Student: The target is a bacterial 3-keto-disaccharide hydrolase domain-containing protein.

Target sequence: MEQKRVAVDGYTDTPLVPGSEWHVHDPYRPQPPVVTPGVAGGPPSDAVVLFDGADASAWMSAKTGDPIGWKVEAGHMEVVRGTGNIRTRAHFSDCQLHLEFATPAEVVGQGQGRGNSGVFLLGLYEVQLLDNYDNYTYADGTCGAVYGQFPPLANACRRPGEWQTYDIVFLAPRWDAEGKLVRPAQLTVFLNNVLVQHCQAAQGPTNHRVTSNYNTPHPPEGPLELQDHGDPIRFRNIWIRPLAA

Starting minibinder: YDPKYGPEQYAFSPEELARSLKRLAELLSKADPKLSPRAKMIKALRAVGREFNLAGRQYIILAKIANQ

Predicted starting complex, target first:
């Protein structure tokens, strides 16, 4: 109903694009909707804003559903040790996620004990978050890893205390009506605008010290979840675009 | 990754687990018989999760127990 405009420079005498009802350069093919890009990493006009620096109401305690125990101040939310993970009240499936994080400027600990958190798609598929600036640990647990499965393609961490960016495209796994896995979860991850996971098929929900698999089915949607690993990681500017099926 | 701070911290209380398993069993027993066991499980888990506000790892725990 929205748009009846015709591309007058289009063609009706061309073959059909394979698998579609549209001619190549069809003057009647629907135009993509207009999206206004964000400014300086801010949300585009079609994003769901999950955290703008002040309003944490999209989030809840992952364990209890209560308001979050994390500290909201100064344009960020900061992990408070022992208060638990937080997750979104809304559930998502296929999505484009943007978030920004900063590990503690004062370095305490090493390896997995230094500036650790995690980004869980569906609450199940972890992109590792770690202060890996000059910090050695096992490769499949470094910043940008599909934790326990695939190291990031590069270590692109900034220094502790600096704001860092994740941009993540996530495709949820799908089972057919017969219960067969028809596609695994897939992650594409940019750390500070550096591609570190390239259309990477995950091997299943994240595990620790064991392998992952798809033997246990789960819903194709779930919350975005951020981990309390004990370090006061700060987060800001979180937005998500659900991707159309 | 430290198990103290990992997904295991979403473990059910005994009461939460019992009510969730009971509800899951009810939904599975009424499921469309044309669906495969896995398709029945996915549909039932979505419903239980909405009802009891469950998160991702809790689905895995319930499904593993129900498949025993």
């Amino acid at each position: 109903m929205e748009q009846k405009r015709v591309a007058v420079d289009g063609y009706t005498d061309t073959p059909l694009v394979p698998g579609s009802e549209w001619h190549v350069h069809d003057p009647y093919r629907p135009q993509p909707p207009v999206v206004t890009p964000g400014v300086a990493g801010g949300p585009p006009s079609d994003a769901v804003v999950l955290f703008d620096g002040a309003d944490a109401s999209a989030w809840m305690s992952a364990k209890t559903g209560d308001p979050i125990g994390w500290k909201v101040e100064a344009g960020h939310m900061e992990v408070v040790r022992g208060t638990g993970n937080i997750r979104t009240r809304a559930h998502f499936s296929d999505c484009q996620l943007h978030l920004e994080f900063a590990t503690p400027a004062e370095v305490v600990g090493q390896g997995q004990g230094r500036g650790n958190s995690g980004v869980f798609l569906l609450g199940l598929y972890e992109v590792q978050l770690l202060d890996n600036y000059d910090n050695y640990t096992y490769a499949d647990g470094t910043c940008g890893a599909v934790y326990g499965q695939f190291p990031p393609l590069a270590n692109a961490c900034r220094r502790p205390g600096e704001w860092q960016t994740y941009d993540i495209v996530f495709l949820a796994p799908r089972w057919d009506a017969e219960g067969k896995l028809v596609r695994p979860a897939q992650l594409t991850v940019f750390l500070n605008n550096v591609l570190v996971q390239h259309c990477q098929a995950a091997q299943g929900p994240t595990n620790h010290r064991v392998t992952s698999n798809y033997n246990t089915p789960h819903p194709p949607e779930g919350p975005l979840e951020l981990q309390d690993h004990g370090d006061p990681i700060r987060f800001r500017n979180i937005w998500i675009r659900p991707l159309a099926a | 990754y430290d198990p103290k701070y990992g997904p295991e911290q979403y473990a059910f209380s005994p009461e939460e687990l019992a009510r969730s398993l009971k509800r899951l069993a009810e939904l599975l027993s009424k499921a469309d018989p044309k669906l495969s066991p896995r398709a029945k499980m996915i549909k039932a888990l979505r419903a239980v999760g909405r009802e009891f506000n469950l998160a991702g790892r809790q689905y895995i725990i319930l499904a593993k127990i129900a498949n025993q």

Tutor: Every structure and binding outcome here is a computed prediction, not a measurement.

Student: Tell me whether Y1M+G56M affects how the binder binds the target.

Tutor: It seems to: predicted binding weakens, so both changes are dropped. The binder's Tyr1, in a loop, rests against the target's Tyr147 and His208, while Gly56 in helix 4 grazes the target's Leu122, Gly123 and Leu124. The variant can't be placed reliably, and neither change can be blamed alone.

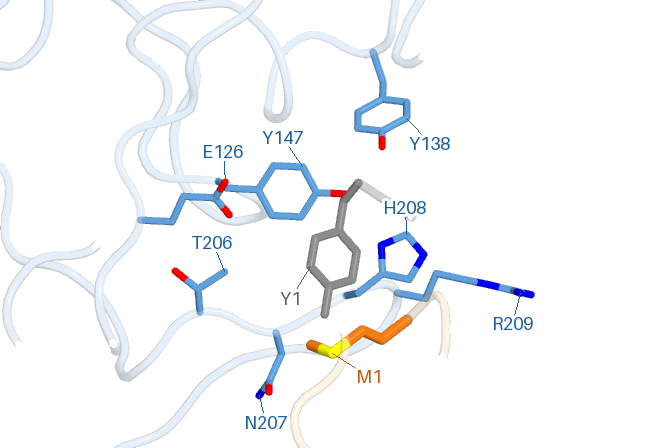
Y1M overlaid on the earlier pose, with the old side chain gray, the new one orange, and target residues, including Tyr147 and His208, blue. These views use one predicted model apiece and draw its polar contacts as dashes; the text counts only contacts that most of the models share.

Student: L54K: keep or toss, binding-wise?

Tutor: Toss; modelled binding worsens. The binder's loop residue Leu54 only brushes the target's Arg87 and His91. A positive charge near Arg87 may be unwelcome, but the variant's pose is too uncertain to tell.

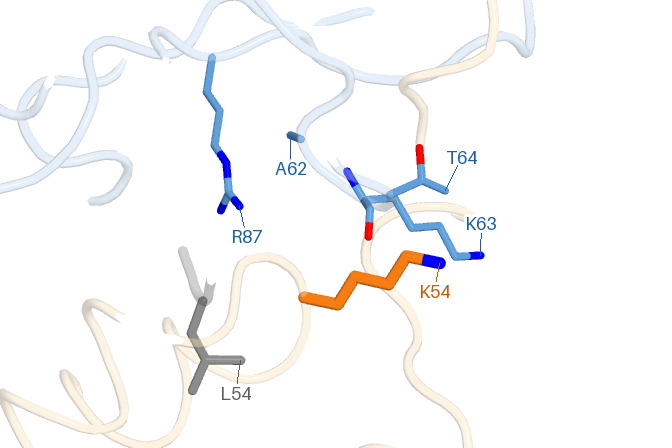
L54K overlaid on the earlier pose, near the target's Lys63 and Arg87.

Student: Determine whether G49F retains, exceeds or falls short of the starting design's binding.

Tutor: It is predicted to exceed it by far, and is carried forward. Gly49, in the binder's helix 3, has no lasting contact, whereas phenylalanine lies against the target's His91, Pro219 and Gly222, probably covering surface that glycine leaves bare. The pose also shifts: the binder's Arg38 gains contacts with the target's Glu178, and the binder's Tyr1 loses its packing.

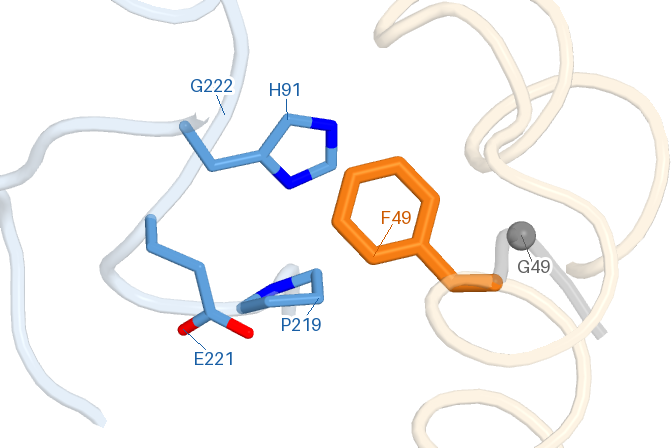
G49F with the target's His91, Pro219 and Gly222.

Student: Explain how R46Y changes binding.

Tutor: It boosts predicted binding and is kept. Arg46, also in helix 3, touches the target's Pro219 and forms a salt bridge with Glu221. Tyrosine gives up that bridge but lies along the target's Pro217, His218 and Pro219, hydrogen bonding to the His218 backbone. Aromatic rings stack well on prolines, which may explain the gain.

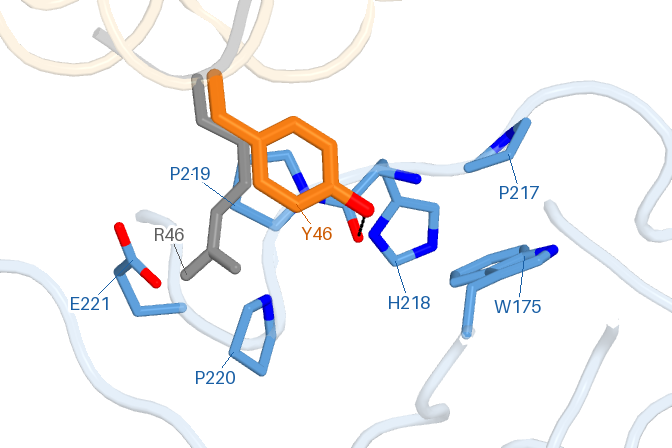
R46Y with the target's Pro217, His218, Pro219 and Glu221.

Student: Does R50Y bring stronger binding than the best design so far?

Tutor: No, computed binding weakens sharply, so arginine stays. Arg50 in helix 3 forms a salt bridge with the target's Glu221, which neutral tyrosine cannot replace. That loss may contribute, though the variant has no dependable pose to inspect.

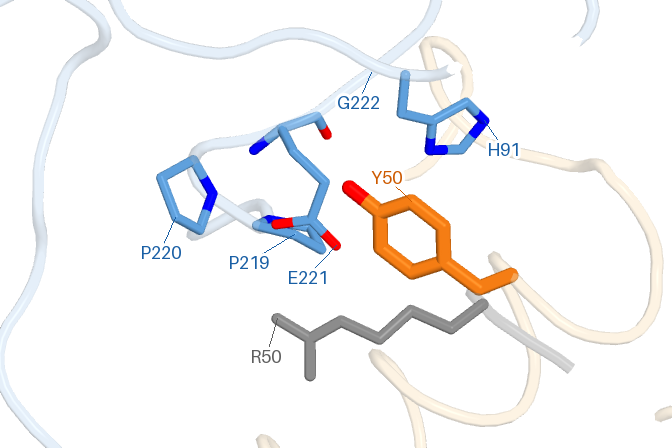
R50Y overlaid on the earlier pose, near the target's Pro220 and Glu221.

Student: Could N53D give the binder a tighter hold?

Tutor: No, the modelled hold stays similar, and the change is set aside. The binder's loop residue Asn53 hydrogen bonds to the target's His91 and, through its own backbone, to Arg87. Aspartate keeps both bonds and adds a salt bridge with Arg87, perhaps offset by the cost of stripping water from the charges.

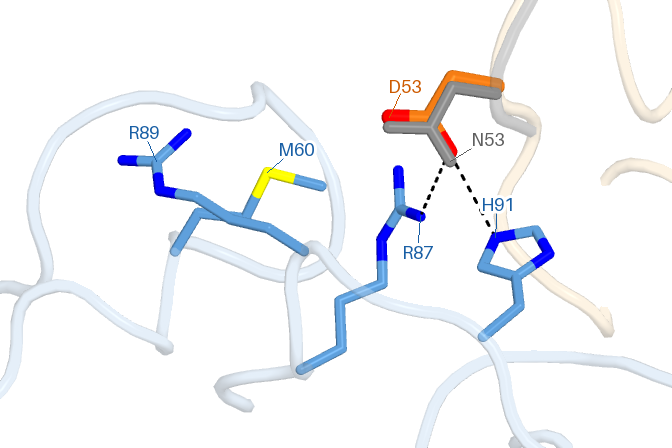
N53D with the target's Arg87 and His91.

Student: Tell me whether P3S affects binding.

Tutor: It doesn't appear to in the predictions, so proline stays. Pro3, in the binder's opening loop, only skims the target's His208, and serine makes no consistent contact. There seems to be little to lose.

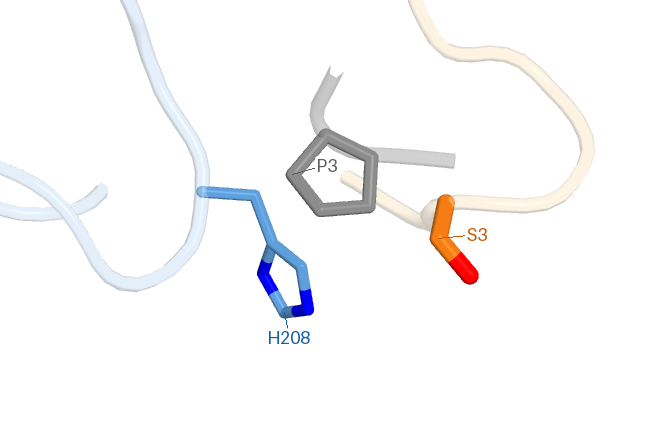
P3S near the target's His208, with the old binder overlaid on the new pose.

Student: R50A: keep or toss?

Tutor: Toss; predicted binding worsens. Alanine loses Arg50's salt bridge to the target's Glu221 and makes no stable contact instead. Since both a small and a bulky neutral replacement fare worse, the charge pairing probably matters.

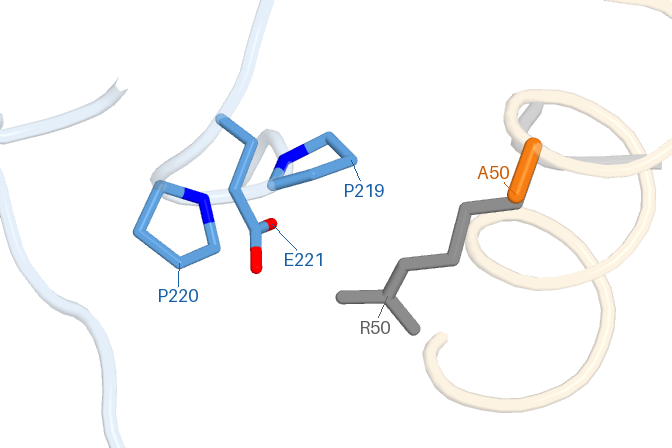
R50A with the target's Pro219, Pro220 and Glu221.

Student: Does E16R+S36A retain, exceed or fall short of the binding of the best design so far?

Tutor: It is expected to retain it, and neither change is adopted. In helix 2, Glu16 has no regular partner, while arginine just reaches the target's Lys63. Alanine removes the hydrogen bond from the binder's loop residue Ser36 to the target's Glu178. That bond may be dispensable, or balanced by new ones elsewhere to the target's Arg87 and Lys63.

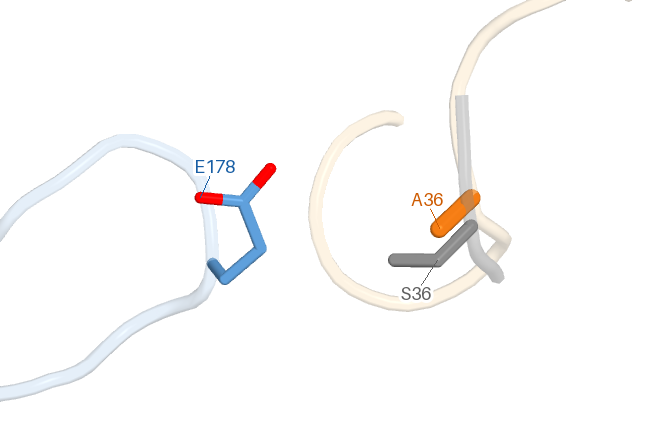
S36A with the target's Glu178.

Student: Briefly, how does P3D change binding?

Tutor: It leaves computed binding as is, and isn't kept. Aspartate, like proline, only grazes the target's His208, so the added charge apparently finds no useful partner.

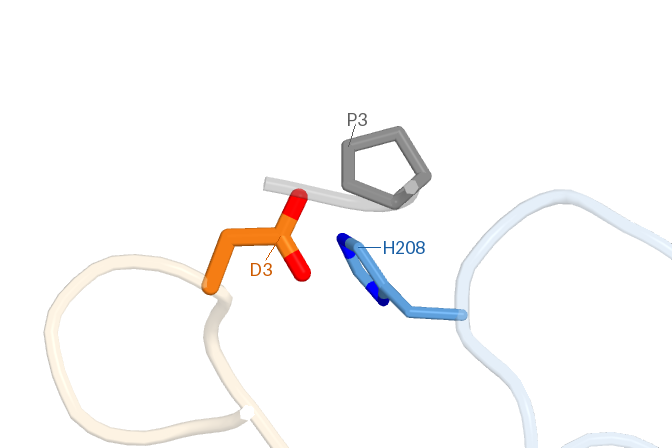
P3D near the target's His208, with the old binder overlaid on the new pose.

Student: Does E16Y+I42R bring about stronger binding?

Tutor: No, predicted binding falls steeply, and both are discarded. Binder position 16 makes no lasting contact either way. Ile42, in helix 3, lightly touches the target's Pro217 and the loop around Glu178; arginine instead hydrogen bonds to the target's backbone at Trp175 and Asp176. Meanwhile the binder's Tyr10 and Ser36 lose contacts. The long, charged arginine may disturb the fit, but neither change is tried alone.

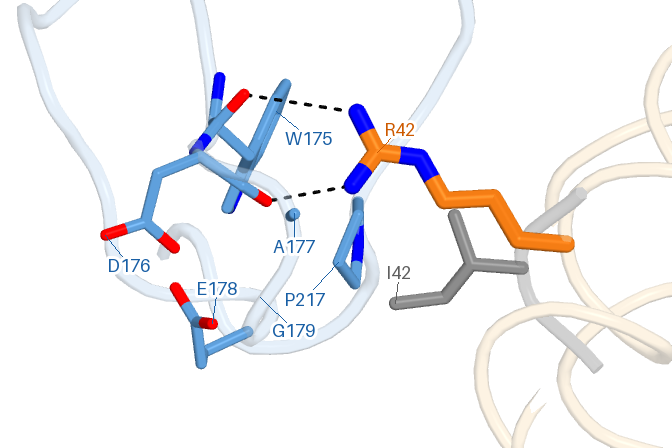
I42R with the target's Trp175, Asp176 and Pro217.

Student: Could F49L tighten the binder's hold?

Tutor: No, the modelled hold is far looser, so phenylalanine stays. The binder's Phe49 spans the target's His91 and Pro219, whereas leucine packs against only Pro219. With glycine also much poorer, this spot seems to need a broad ring, beyond mere hydrophobicity.

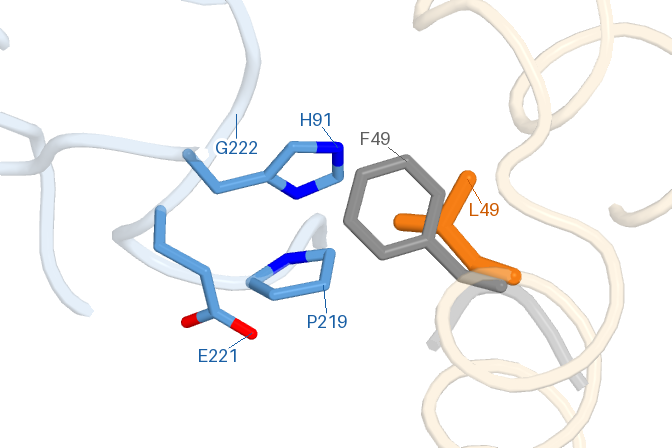
F49L with the target's His91 and Pro219.

Student: Tell me whether R38K affects binding.

Tutor: It doesn't appear to; predicted binding is similar, and arginine remains. Arg38 in helix 3 leans on the target's Glu178 and hydrogen bonds to its backbone. Lysine keeps only the packing. New contacts elsewhere, including a salt bridge from the binder's Lys4 to the target's Glu126, may compensate.

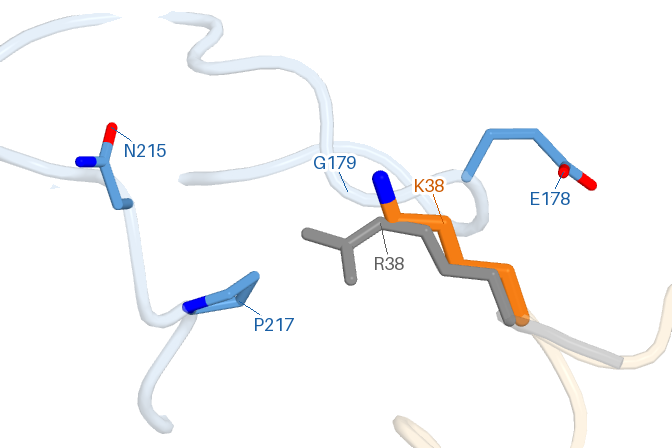
R38K with the target's Glu178 and Gly179.

Student: A55S: keep or toss?

Tutor: Either, as computed binding is unaffected; the design stays with alanine. Both side chains sit against the target's Arg87 from this binder loop, and serine's hydroxyl gains no hydrogen bond to the target.

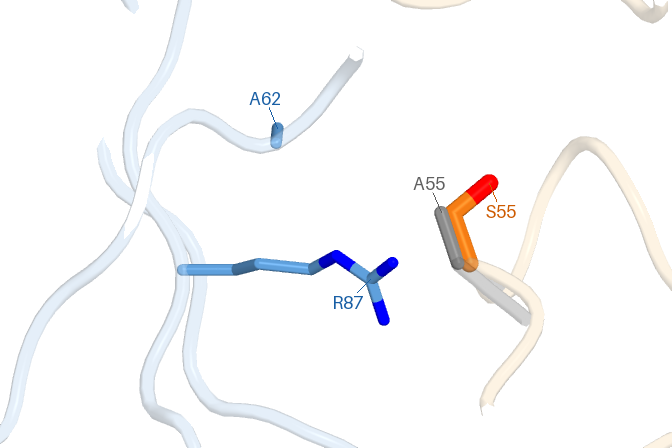
A55S with the target's Ala62 and Arg87.

Student: Determine whether I60M retains, exceeds or falls short of the binding of the best design so far.

Tutor: It retains it in the predictions, and isn't adopted. Ile60 in helix 4 nestles against the target's Leu124 and Thr216. Methionine does likewise and also reaches His218, so either hydrophobic side chain seems adequate.

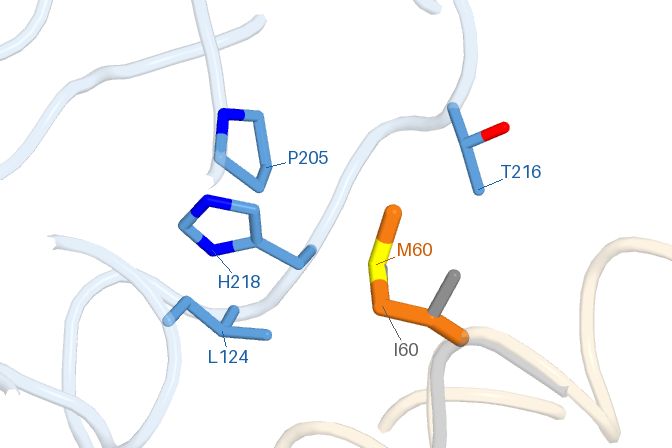
I60M with the target's Leu124, Thr216 and His218.

Student: Explain how N53D+A55P changes binding.

Tutor: It boosts predicted binding, and both changes are kept. The binder's Asp53 again preserves asparagine's hydrogen bonds and adds a salt bridge to the target's Arg87, while Pro55 rests on Arg87 as alanine does. Elsewhere, the binder's Tyr10 and Ile60 gain packing with the target's Lys63 and His218, respectively. N53D alone makes no clear difference, so proline may help by stiffening the loop, though whether it needs the aspartate is untested.

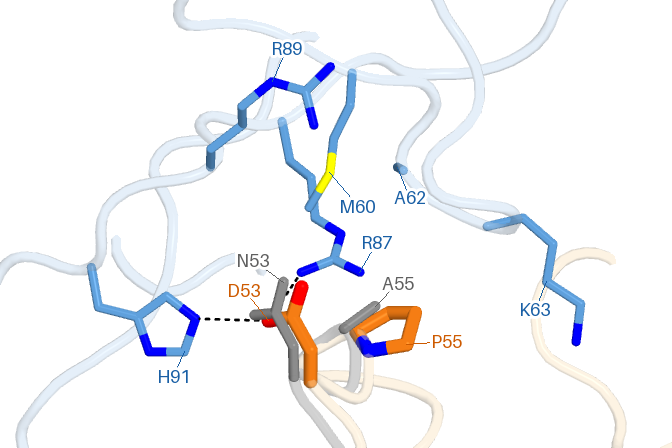
N53D+A55P with the target's Lys63, Arg87 and His91.

Student: Does P3S, made on this new design, bring stronger binding?

Tutor: No; expected binding matches the best design so far, which stands. The binder's Pro3 now packs against the target's His208 and serine merely brushes it, again suggesting that this contact matters little.

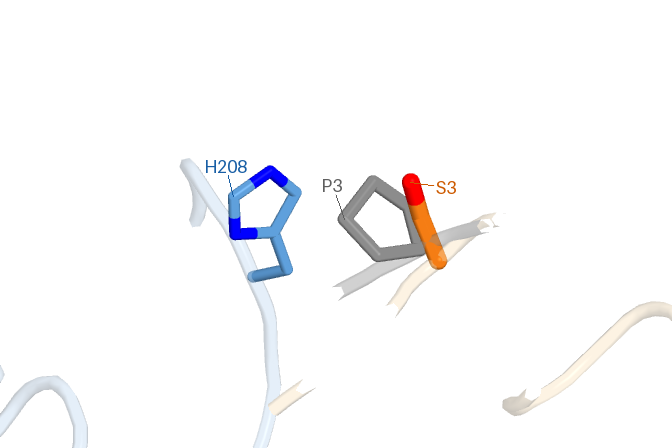
P3S with the target's His208.

Student: Which design is best overall?

Tutor: The one carrying R46Y+G49F+N53D+A55P. It is predicted to bind far better than the start, with a confidently modelled interface.

Its sequence: YDPKYGPEQYAFSPEELARSLKRLAELLSKADPKLSPRAKMIKALYAVFREFDLPGRQYIILAKIANQ

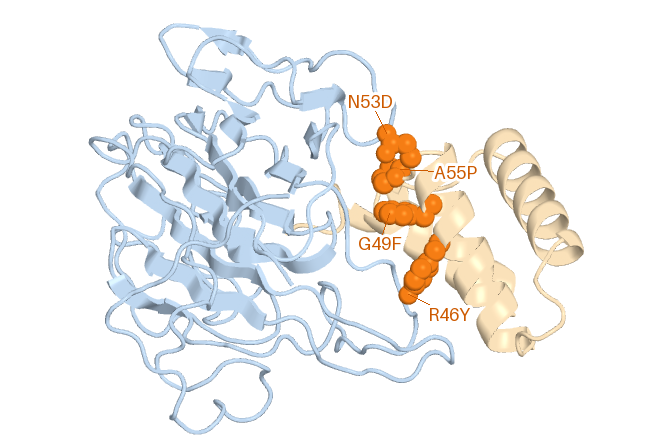
The whole final complex, with the target pale blue, the binder pale orange and side chains that differ from the start as orange spheres.

Student: What does this target want from a binder?

Tutor: The predictions favor aromatic rings on the binder's helix 3: Phe49 across the target's His91 and Pro219, and Tyr46 along its Pro217 to Pro219 stretch. They also favor a positive Arg50 facing the target's Glu221, and a negative Asp53 together with a rigid Pro55 beside the target's Arg87. Binder positions 3, 38 and 60 tolerate the replacements tried.

They disfavor glycine or leucine at binder position 49, neutral replacements for Arg50, and lysine at 54. Y1M+G56M and E16Y+I42R are also predicted to hurt, although the blame within each pair is unresolved.